# Fitting a nanobody to a carbohydrate-binding module

A tryptophan on a surface loop is the landmark of this site on a Streptomyces protein containing a family 20 carbohydrate-binding module. The binder is a nanobody of 124 residues.

Target sequence: MADADATDVTFSESATTDWGTNVCVVGSLPSLGSWNAADAIPLSSAAYPVWRKLVIVPRSTSFTYKYVERDASGNVTWESGTNRSYTTGGSSGYTTSDTWK

Starting nanobody: QVQLQESGGGLVQAGGSLRLSCAASGRTFSNYAMGWFRQAPGKEREFVAAVNGSGSYTYYADSVKGRFTISRDNAKNTVFLQMNSLKPEDTAVYYCAGVEGHGGGPYEEFYDYWGKGTQVTVSS

Modelled complex:
């Protein structure tokens, strides 16, 4: 049974990387790792250079997030600029359209 | 979907050599980065080696550098692990793993497909 208070966001990020460097998303929500880069959510690169992952998040909720790259040595690079913002409503699903900055 | 099957494990004396193979089925192999991981009894699974889809970049755990070589034959949809100068510490179940696209590397959470494993036992 679907949680009436939950929806999903498909995070979609265009990023080119050196091979072995993965893109992850991290953000304010517990389901986004509560801003702990070690808990960042891995994105799939099956449609490289677009990285995607569906994450379950609360409905009608504003949150912030950012993309990080984790290289093969374990170094984390945060994308530049201020945190991104997103707000879910009552719909059954949402998709971002982001580009590494 | 991709299915992975390891082979080539077995019992070998310390100092010996063994070559593992991992056959992939189902999808275009050259789009997949591949890795080898291993797990000894009572220990966490650890990274061994990885190779990108084209075979142009490889990574190795420090513990196997100079002794193990990962390679792939995309025409045969197969990835290999040549293990030389084997030590009792190399005893483990060896798993092949794969992920489509550009990711992978040493982090097992980025791999989507896993084989069932093949046992390697190195006697002293």
């Amino acid at each position: 049974m679907a949680d009436a208070d939950a929806t999903d966001v498909t995070f979609s990020e265009s990023a080119t990387t050196d091979w072995g460097t993965n893109v992850c998303v991290v953000g304010s929500l517990p389901s986004l790792g509560s801003w702990n880069a070690a808990d960042a959510i891995p994105l799939s690169s099956a449609a490289y250079p677009v990285w995607r992952k569906l994450v379950i998040v609360p409905r009608s909720t504003s949150f912030t997030y950012k993309y990080v790259e984790r290289d093969a040595s374990g170094n984390v690079t945060w994308e530049s600029g201020t945190n991104r913002s997103y707000t879910t409503g009552g719909s059954s699903g949402y998709t971002t359209s982001d580009t590494w900055k | 979907q991709v299915q992975l099957q390891e082979s080539g494990g077995g019992l070998v004396q310390a100092g010996g050599s063994l070559r593992l193979s991992c056959a992939a089925s189902g999808r275009t192999f050259s789009n997949y980065a591949m890795g080898w991981f291993r797990q000894a009894p009572g220990k966490e699974r650890e990274f061994v080696a990885a190779v990108n889809g084209s075979g142009s970049y490889t990574y190795y755990a420090d513990s196997v550098k100079g002794r193990f070589t990962i390679s792939r034959d995309n025409a045969k949809n197969t990835v290999f692990l040549q293990m030389n100068s084997l030590k009792p510490e190399d005893t483990a179940v060896y798993y092949c793993a794969g992920v489509e696209g550009h990711g992978g590397g040493p982090y097992e959470e980025f791999y989507d497909y896993w084989g069932k494993g093949t046992q390697v036992t190195v006697s002293s």

None of these binders has been made or tested, so every structure and binding effect is a prediction. Numbering runs sequentially along each chain, without an antibody scheme.

At the start, all three of the nanobody's binding loops, CDR1 to CDR3, meet the landmark, target Trp19. CDR3 also reaches the target's strand residues Asn22, Cys24 and Arg70. Each round makes replacements in the working design, the best nanobody so far, and is judged against it.

## CDR3 and its CDR2 neighbours

Q: In round 1, how does the variant with valine 51 to isoleucine and glycine 101 to phenylalanine fare?

A: It is predicted to fare worse. Binder Val51 only grazes target Trp19, and binder Gly101 brushes target Ser45 and Ala46. The variant cannot be placed reliably. A large ring may crowd the loop where glycine takes almost no room, but either replacement could be responsible.

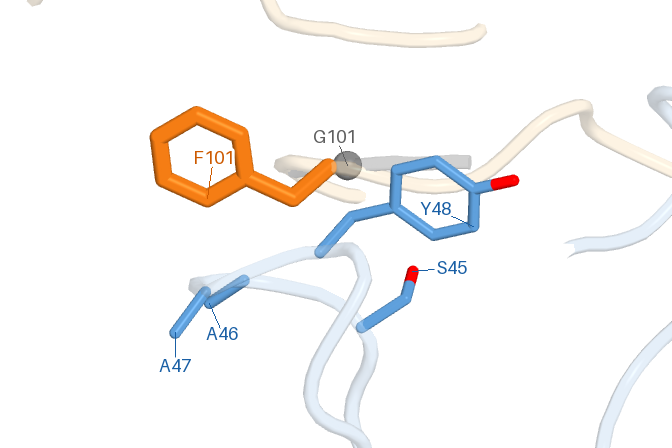
Glycine 101 to phenylalanine, overlaid on the earlier pose near target Ser45 and Ala46, with the old residue gray, the new one orange and the target blue. In every panel, a dashed line is a polar contact in that particular model; the text counts only contacts that most of the models share.

Q: True or false for round 2: with histidine 102 to threonine, the nanobody no longer binds as well as the working design?

A: True, it is predicted to bind less well. Binder His102 hydrogen-bonds to the backbone of target Thr17 and Trp19 and lies against both, as well as Tyr48. The variant has no dependable pose; threonine is probably too short to span these partners.

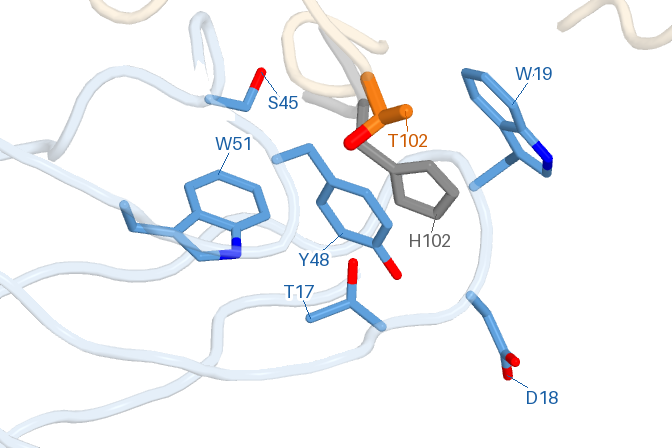
Histidine 102 to threonine, beside target Thr17, Trp19 and Tyr48.

Q: Does phenylalanine 110 to glutamate, in round 3, reduce affinity?

A: Yes, modelled affinity decreases. Binder Phe110 rests on target Asn22, Cys24 and Pro42. Where glutamate would sit is uncertain, but it removes a broad nonpolar face and brings a charge that is likely costly to bury.

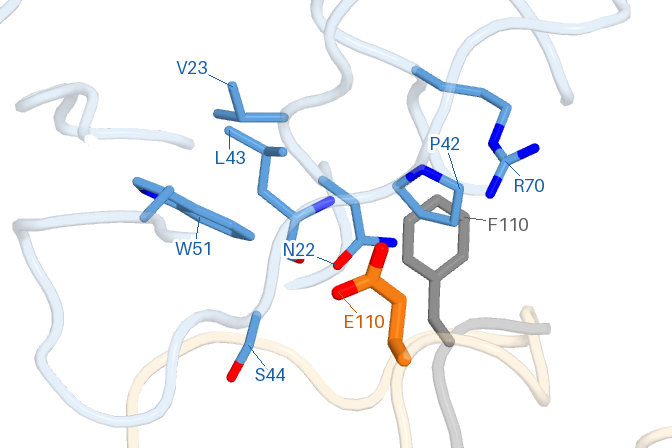
Phenylalanine 110 to glutamate, near target Asn22, Val23 and Pro42.

Q: In round 4, do glycine 104 to proline and proline 106 to glycine raise, lower or preserve binding?

A: They lower predicted binding. The backbone of binder Gly104 hydrogen-bonds to target Asn22, while binder Pro106 touches target Ala72. No clear binding mode emerges afterward. Exchanging the most flexible residue with the most constrained one may reshape the loop.

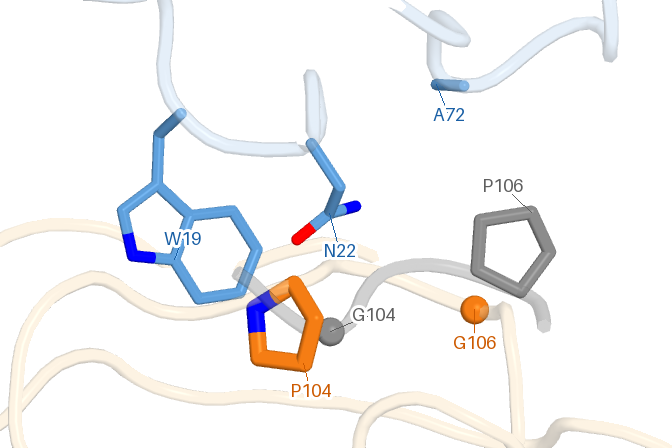
Glycine 104 to proline and proline 106 to glycine, with target Trp19, Asn22 and Ala72.

Q: Should round 5's pair, asparagine 52 to serine and glutamate 100 to valine, be avoided?

A: Yes, computed binding drops, so the starting sequence remains the working design. Binder Asn52 in CDR2 touches target Trp19, and binder Glu100 in CDR3 touches target Ala46. Without a trustworthy pose for the variant, the contacts cannot explain the loss.

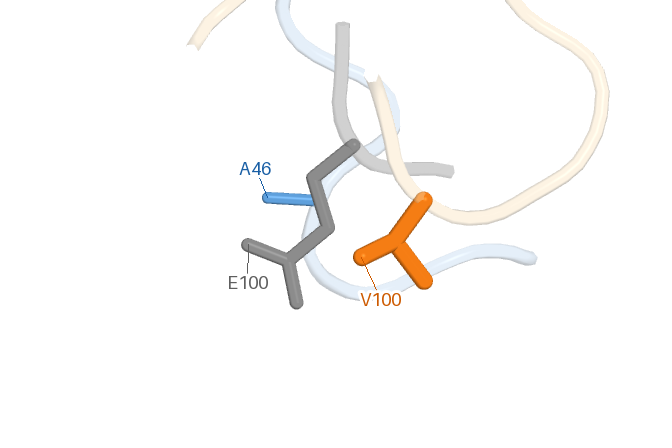
Glutamate 100 to valine, beside target Ala46.

## From the target's Arg70 to its Ser45 loop

Q: How does tyrosine 107 to phenylalanine fare in round 6?

A: It fares better in the prediction and becomes the working design. Binder Tyr107 lies against target Arg70, Asp71 and Ala72 and hydrogen-bonds to the backbone of Asp71 and Gly74. Phenylalanine gives up those bonds and settles against Arg70, Ala72, Ser73 and Gly74, while binder Phe110 gains contact with target Arg70. The new fit apparently outweighs the lost bonds.

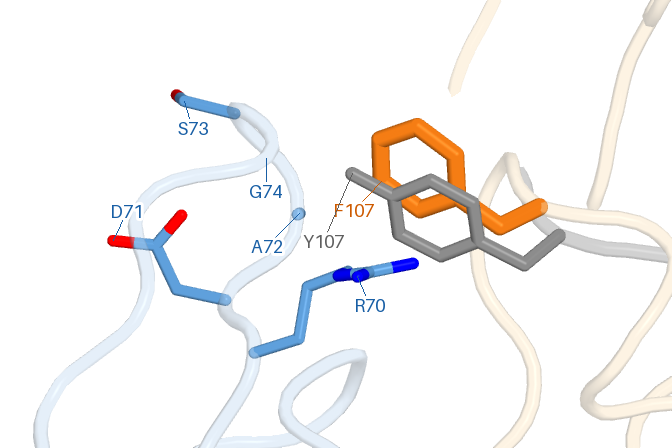
Tyrosine 107 to phenylalanine, along target Arg70 through Gly74.

Q: True or false for round 7: valine 51 to tyrosine with glycine 103 to lysine weakens binding?

A: True, binding is predicted to be far weaker. Binder Val51 is marginal to the interface, but the backbone of Gly103 hydrogen-bonds to target Trp19 and Ser45. The variant's placement is unresolved. Lysine may be too long for so close an approach, or tyrosine may disturb CDR2.

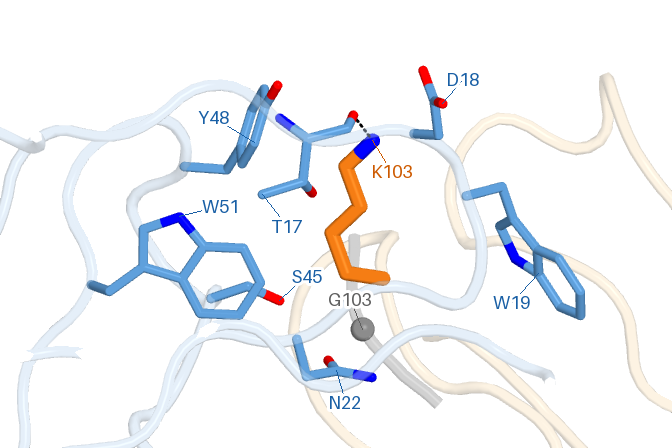
Glycine 103 to lysine, among target Trp19, Ser45 and Trp51.

Q: Do glycine 101 to asparagine and glutamate 109 to tryptophan, in round 8, reduce affinity?

A: Yes, expected affinity falls sharply. Binder Gly101 makes little contact, whereas Glu109 forms a salt bridge with target Arg70. No reliable pose results. Tryptophan cannot supply that negative charge, a plausible cause, although asparagine could also strain the loop.

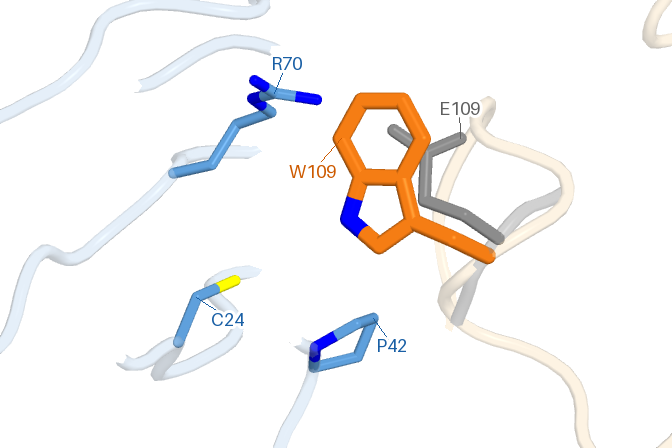
Glutamate 109 to tryptophan, overlaid on the earlier pose near target Cys24, Pro42 and Arg70.

Q: In round 9, do glycine 103 to alanine and phenylalanine 107 to glutamine raise, lower or preserve binding?

A: They raise predicted binding, and both are carried forward. Binder Ala103 keeps glycine's backbone bonds and adds contact with target Trp51. Binder Gln107 still touches target Arg70 and hydrogen-bonds to the backbone of Arg70 and Asp71.

Their neighbours adjust too. Binder His102 trades packing against target Thr17 for another hydrogen bond to it and reaches Trp51, while binder Phe110 exchanges target Arg70 for Val23. A methyl group filling a small gap and an amide satisfying exposed backbone could both help, but their shares cannot be separated.

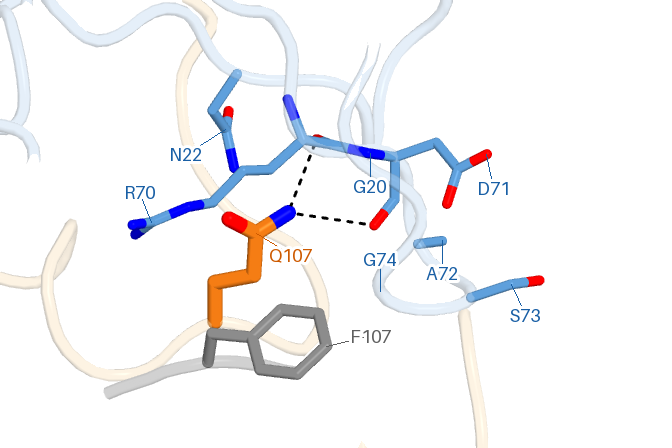
Phenylalanine 107 to glutamine, beside target Arg70, Asp71 and Ala72.

## The target's Pro42 patch and Trp19 loop

Q: Should round 10's combination of proline 106 to alanine and phenylalanine 110 to tyrosine be avoided?

A: Yes, modelled binding drops steeply. Binder Pro106 meets target Ala72, and binder Phe110 covers target Asn22, Val23, Cys24 and Pro42. The variant has no convincing placement. Alanine may loosen the loop, or the added hydroxyl may suit this largely nonpolar patch poorly.

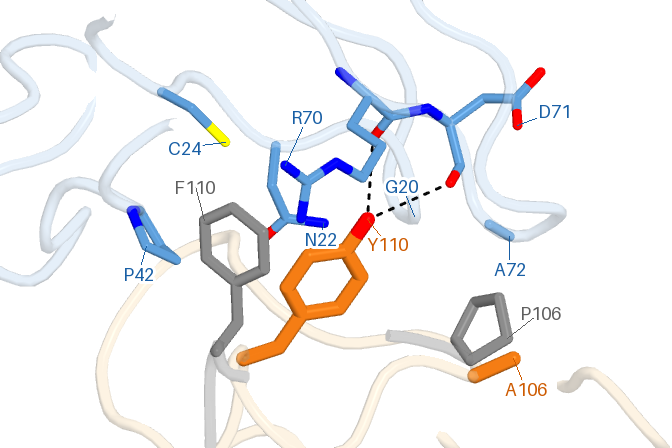
Phenylalanine 110 to tyrosine and proline 106 to alanine, with target Cys24, Pro42 and Ala72.

Q: How does asparagine 52 to serine fare on its own, in round 11?

A: It is predicted to fare about equally, and the working design keeps Asn52. Serine still touches target Trp19, though binder Ala103 loses its backbone bond to that residue. This hints that the valine at binder position 100 causes the loss in round 5, with the caution that the working design has since changed.

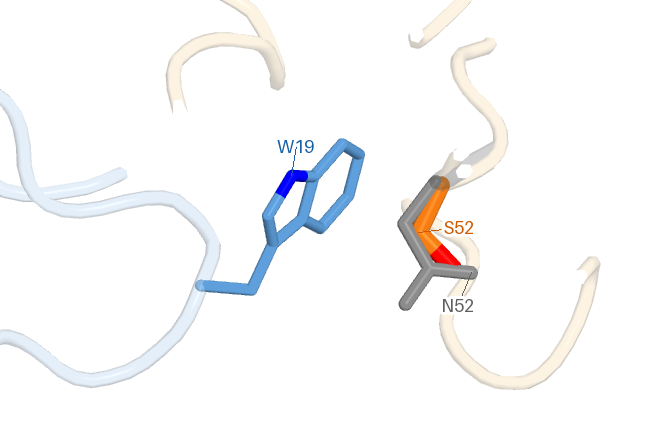
Asparagine 52 to serine, against target Trp19.

Q: True or false for round 12: with phenylalanine 110 to leucine, the nanobody falls short of the working design?

A: True, it is expected to bind less well. Leucine retains target Asn22 but loses Val23, Cys24 and Pro42. Binder Ala103 also leaves target Trp51, and binder Gln107 loses its bond to the backbone of target Arg70. Being nonpolar seems insufficient here without the ring's reach.

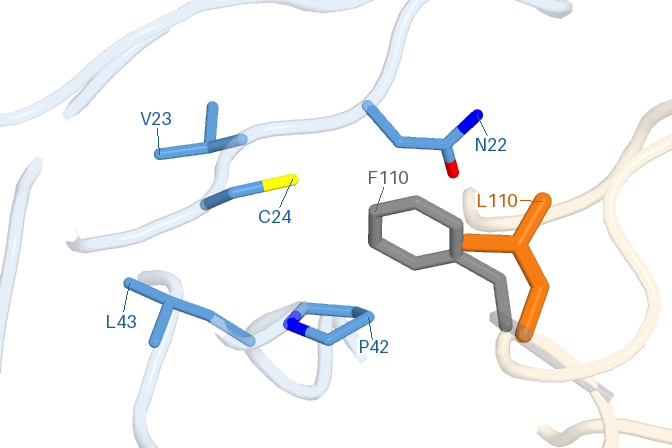
Phenylalanine 110 to leucine, near target Asn22, Val23, Cys24 and Pro42.

Q: Do tyrosine 59 to glutamate and proline 106 to serine, in round 13, reduce affinity?

A: Yes, computed affinity decreases greatly. Binder Tyr59 in CDR2 lies against target Trp19, Gly20 and Ala72, and binder Pro106 shares that last partner. The new contacts are uncertain, but replacing both rings with polar side chains probably sacrifices packing and stiffness.

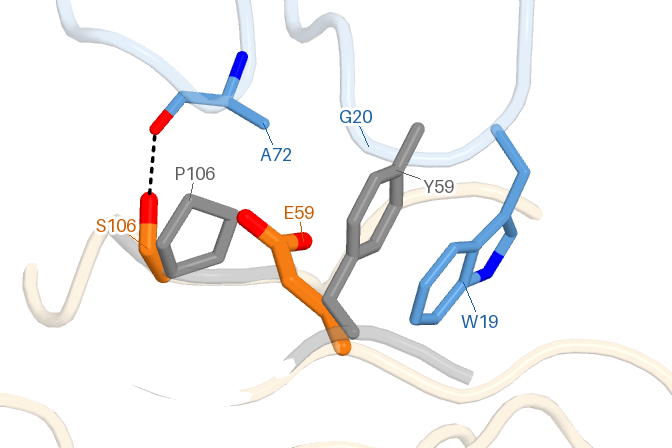
Tyrosine 59 to glutamate and proline 106 to serine, with target Trp19, Gly20 and Ala72.

Q: In round 14, does alanine 33 to serine raise, lower or preserve binding?

A: It raises predicted binding greatly and joins the working design. Binder Ala33 in CDR1 simply touches target Trp19; serine keeps that contact and adds a hydrogen bond. Binder Ala50 now meets the same tryptophan, although Ala103 loses its backbone bond to it. The likely benefit is a polar partner for target Trp19 that adds very little bulk.

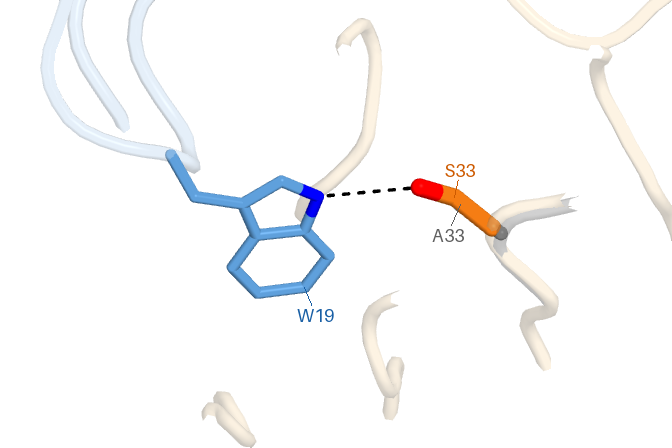
Alanine 33 to serine, against target Trp19.

## The binder's rings across the site

Q: Should round 15's pairing of tyrosine 59 to phenylalanine and phenylalanine 110 to tryptophan be avoided?

A: Yes, predicted binding drops a long way. Binder Trp110 touches the same target residues as phenylalanine. Binder Tyr59 by now touches only target Ala72, and its replacement adds Trp19 and Gly20. However, binder Ala50 leaves target Trp19, and binder Gln107 loses its hold on target Arg70 while gaining a bond to the backbone of Ala72. The larger ring may displace its neighbours, or the missing tyrosine hydroxyl may matter.

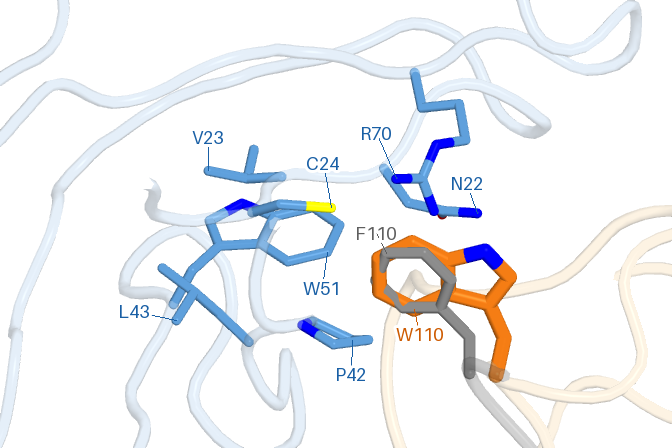
Phenylalanine 110 to tryptophan, near target Asn22, Cys24, Pro42 and Arg70.

Q: How does histidine 102 to phenylalanine fare in round 16?

A: It is predicted to fare far worse. Binder Phe102 keeps the backbone bonds to target Trp19 and Ser45 and touches Asp18, Trp19 and Tyr48. It loses the hydrogen bonds to Thr17 and the contact with Trp51. Together with round 2, this suggests that the position needs both a ring's reach and polar atoms, which histidine combines.

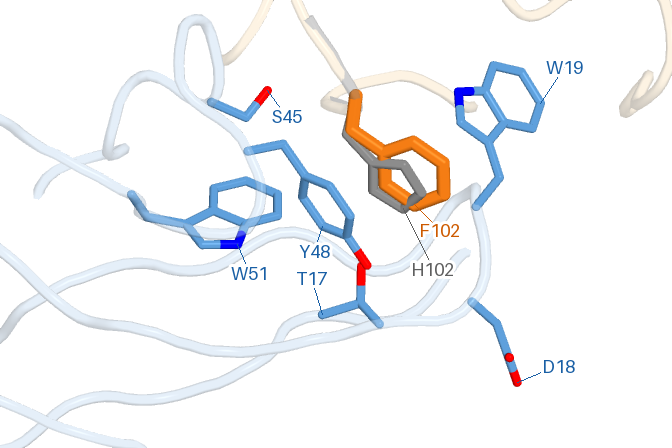
Histidine 102 to phenylalanine, among target Thr17, Trp19, Tyr48 and Trp51.

Q: True or false for round 17: tyrosine 59 to phenylalanine with glycine 101 to serine weakens binding?

A: True, modelled binding is much weaker. Binder Phe59 keeps the contact with target Ala72. Where glycine only skims the target, binder Ser101 bonds to the backbone of target Ser45 and rests on Ala46. These contacts do not explain the loss. Rounds 15 and 17 both remove the hydroxyl of binder Tyr59, but neither tests that alone.

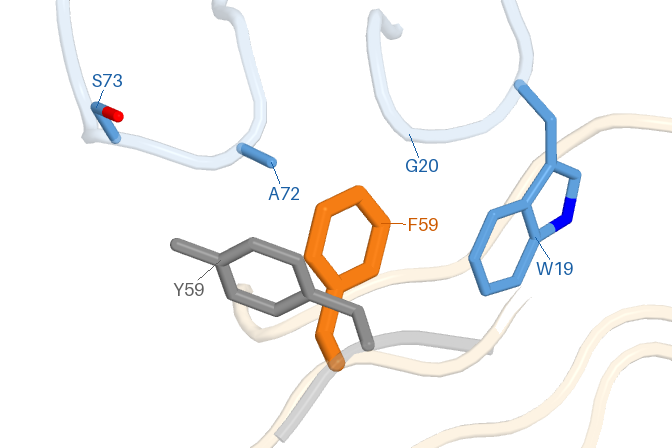
Tyrosine 59 to phenylalanine, with target Trp19, Gly20 and Ala72.

## The whole interface

The best design comes from round 14 and carries alanine 33 to serine, glycine 103 to alanine and tyrosine 107 to glutamine. It is predicted to bind far better than the start, with a confidently modelled interface.

Final nanobody: QVQLQESGGGLVQAGGSLRLSCAASGRTFSNYSMGWFRQAPGKEREFVAAVNGSGSYTYYADSVKGRFTISRDNAKNTVFLQMNSLKPEDTAVYYCAGVEGHAGGPQEEFYDYWGKGTQVTVSS

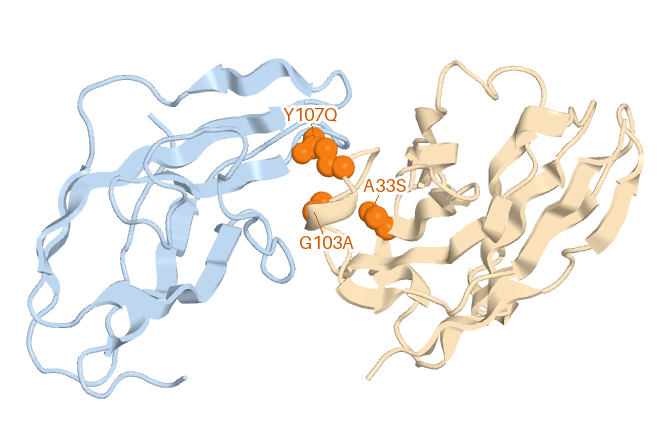
The final complex, with the target pale blue, the binder pale orange and the side chains that differ from the start as orange spheres.

Around target Trp19, the predictions favor a small hydrogen-bonding serine at binder position 33, accompanied by Ala50, Tyr57 and either asparagine or serine at 52. In CDR3, they favor histidine at 102 to bond with target Thr17, and phenylalanine at 110 to cover the target's Pro42 patch. Alanine at 103 and glutamine at 107 are favored as a pair, one touching target Trp51 and the other bonding to the backbone at target Arg70 and Asp71.

The predictions argue against threonine or phenylalanine at binder position 102 and glutamate or leucine at 110. On the weaker evidence of paired replacements, they also discourage larger rings at 110 and a long side chain at 103. The same kind of evidence favors keeping the binder's Tyr59, Glu100, salt-bridging Glu109, and the Gly101, Gly104 and Pro106 that probably shape CDR3.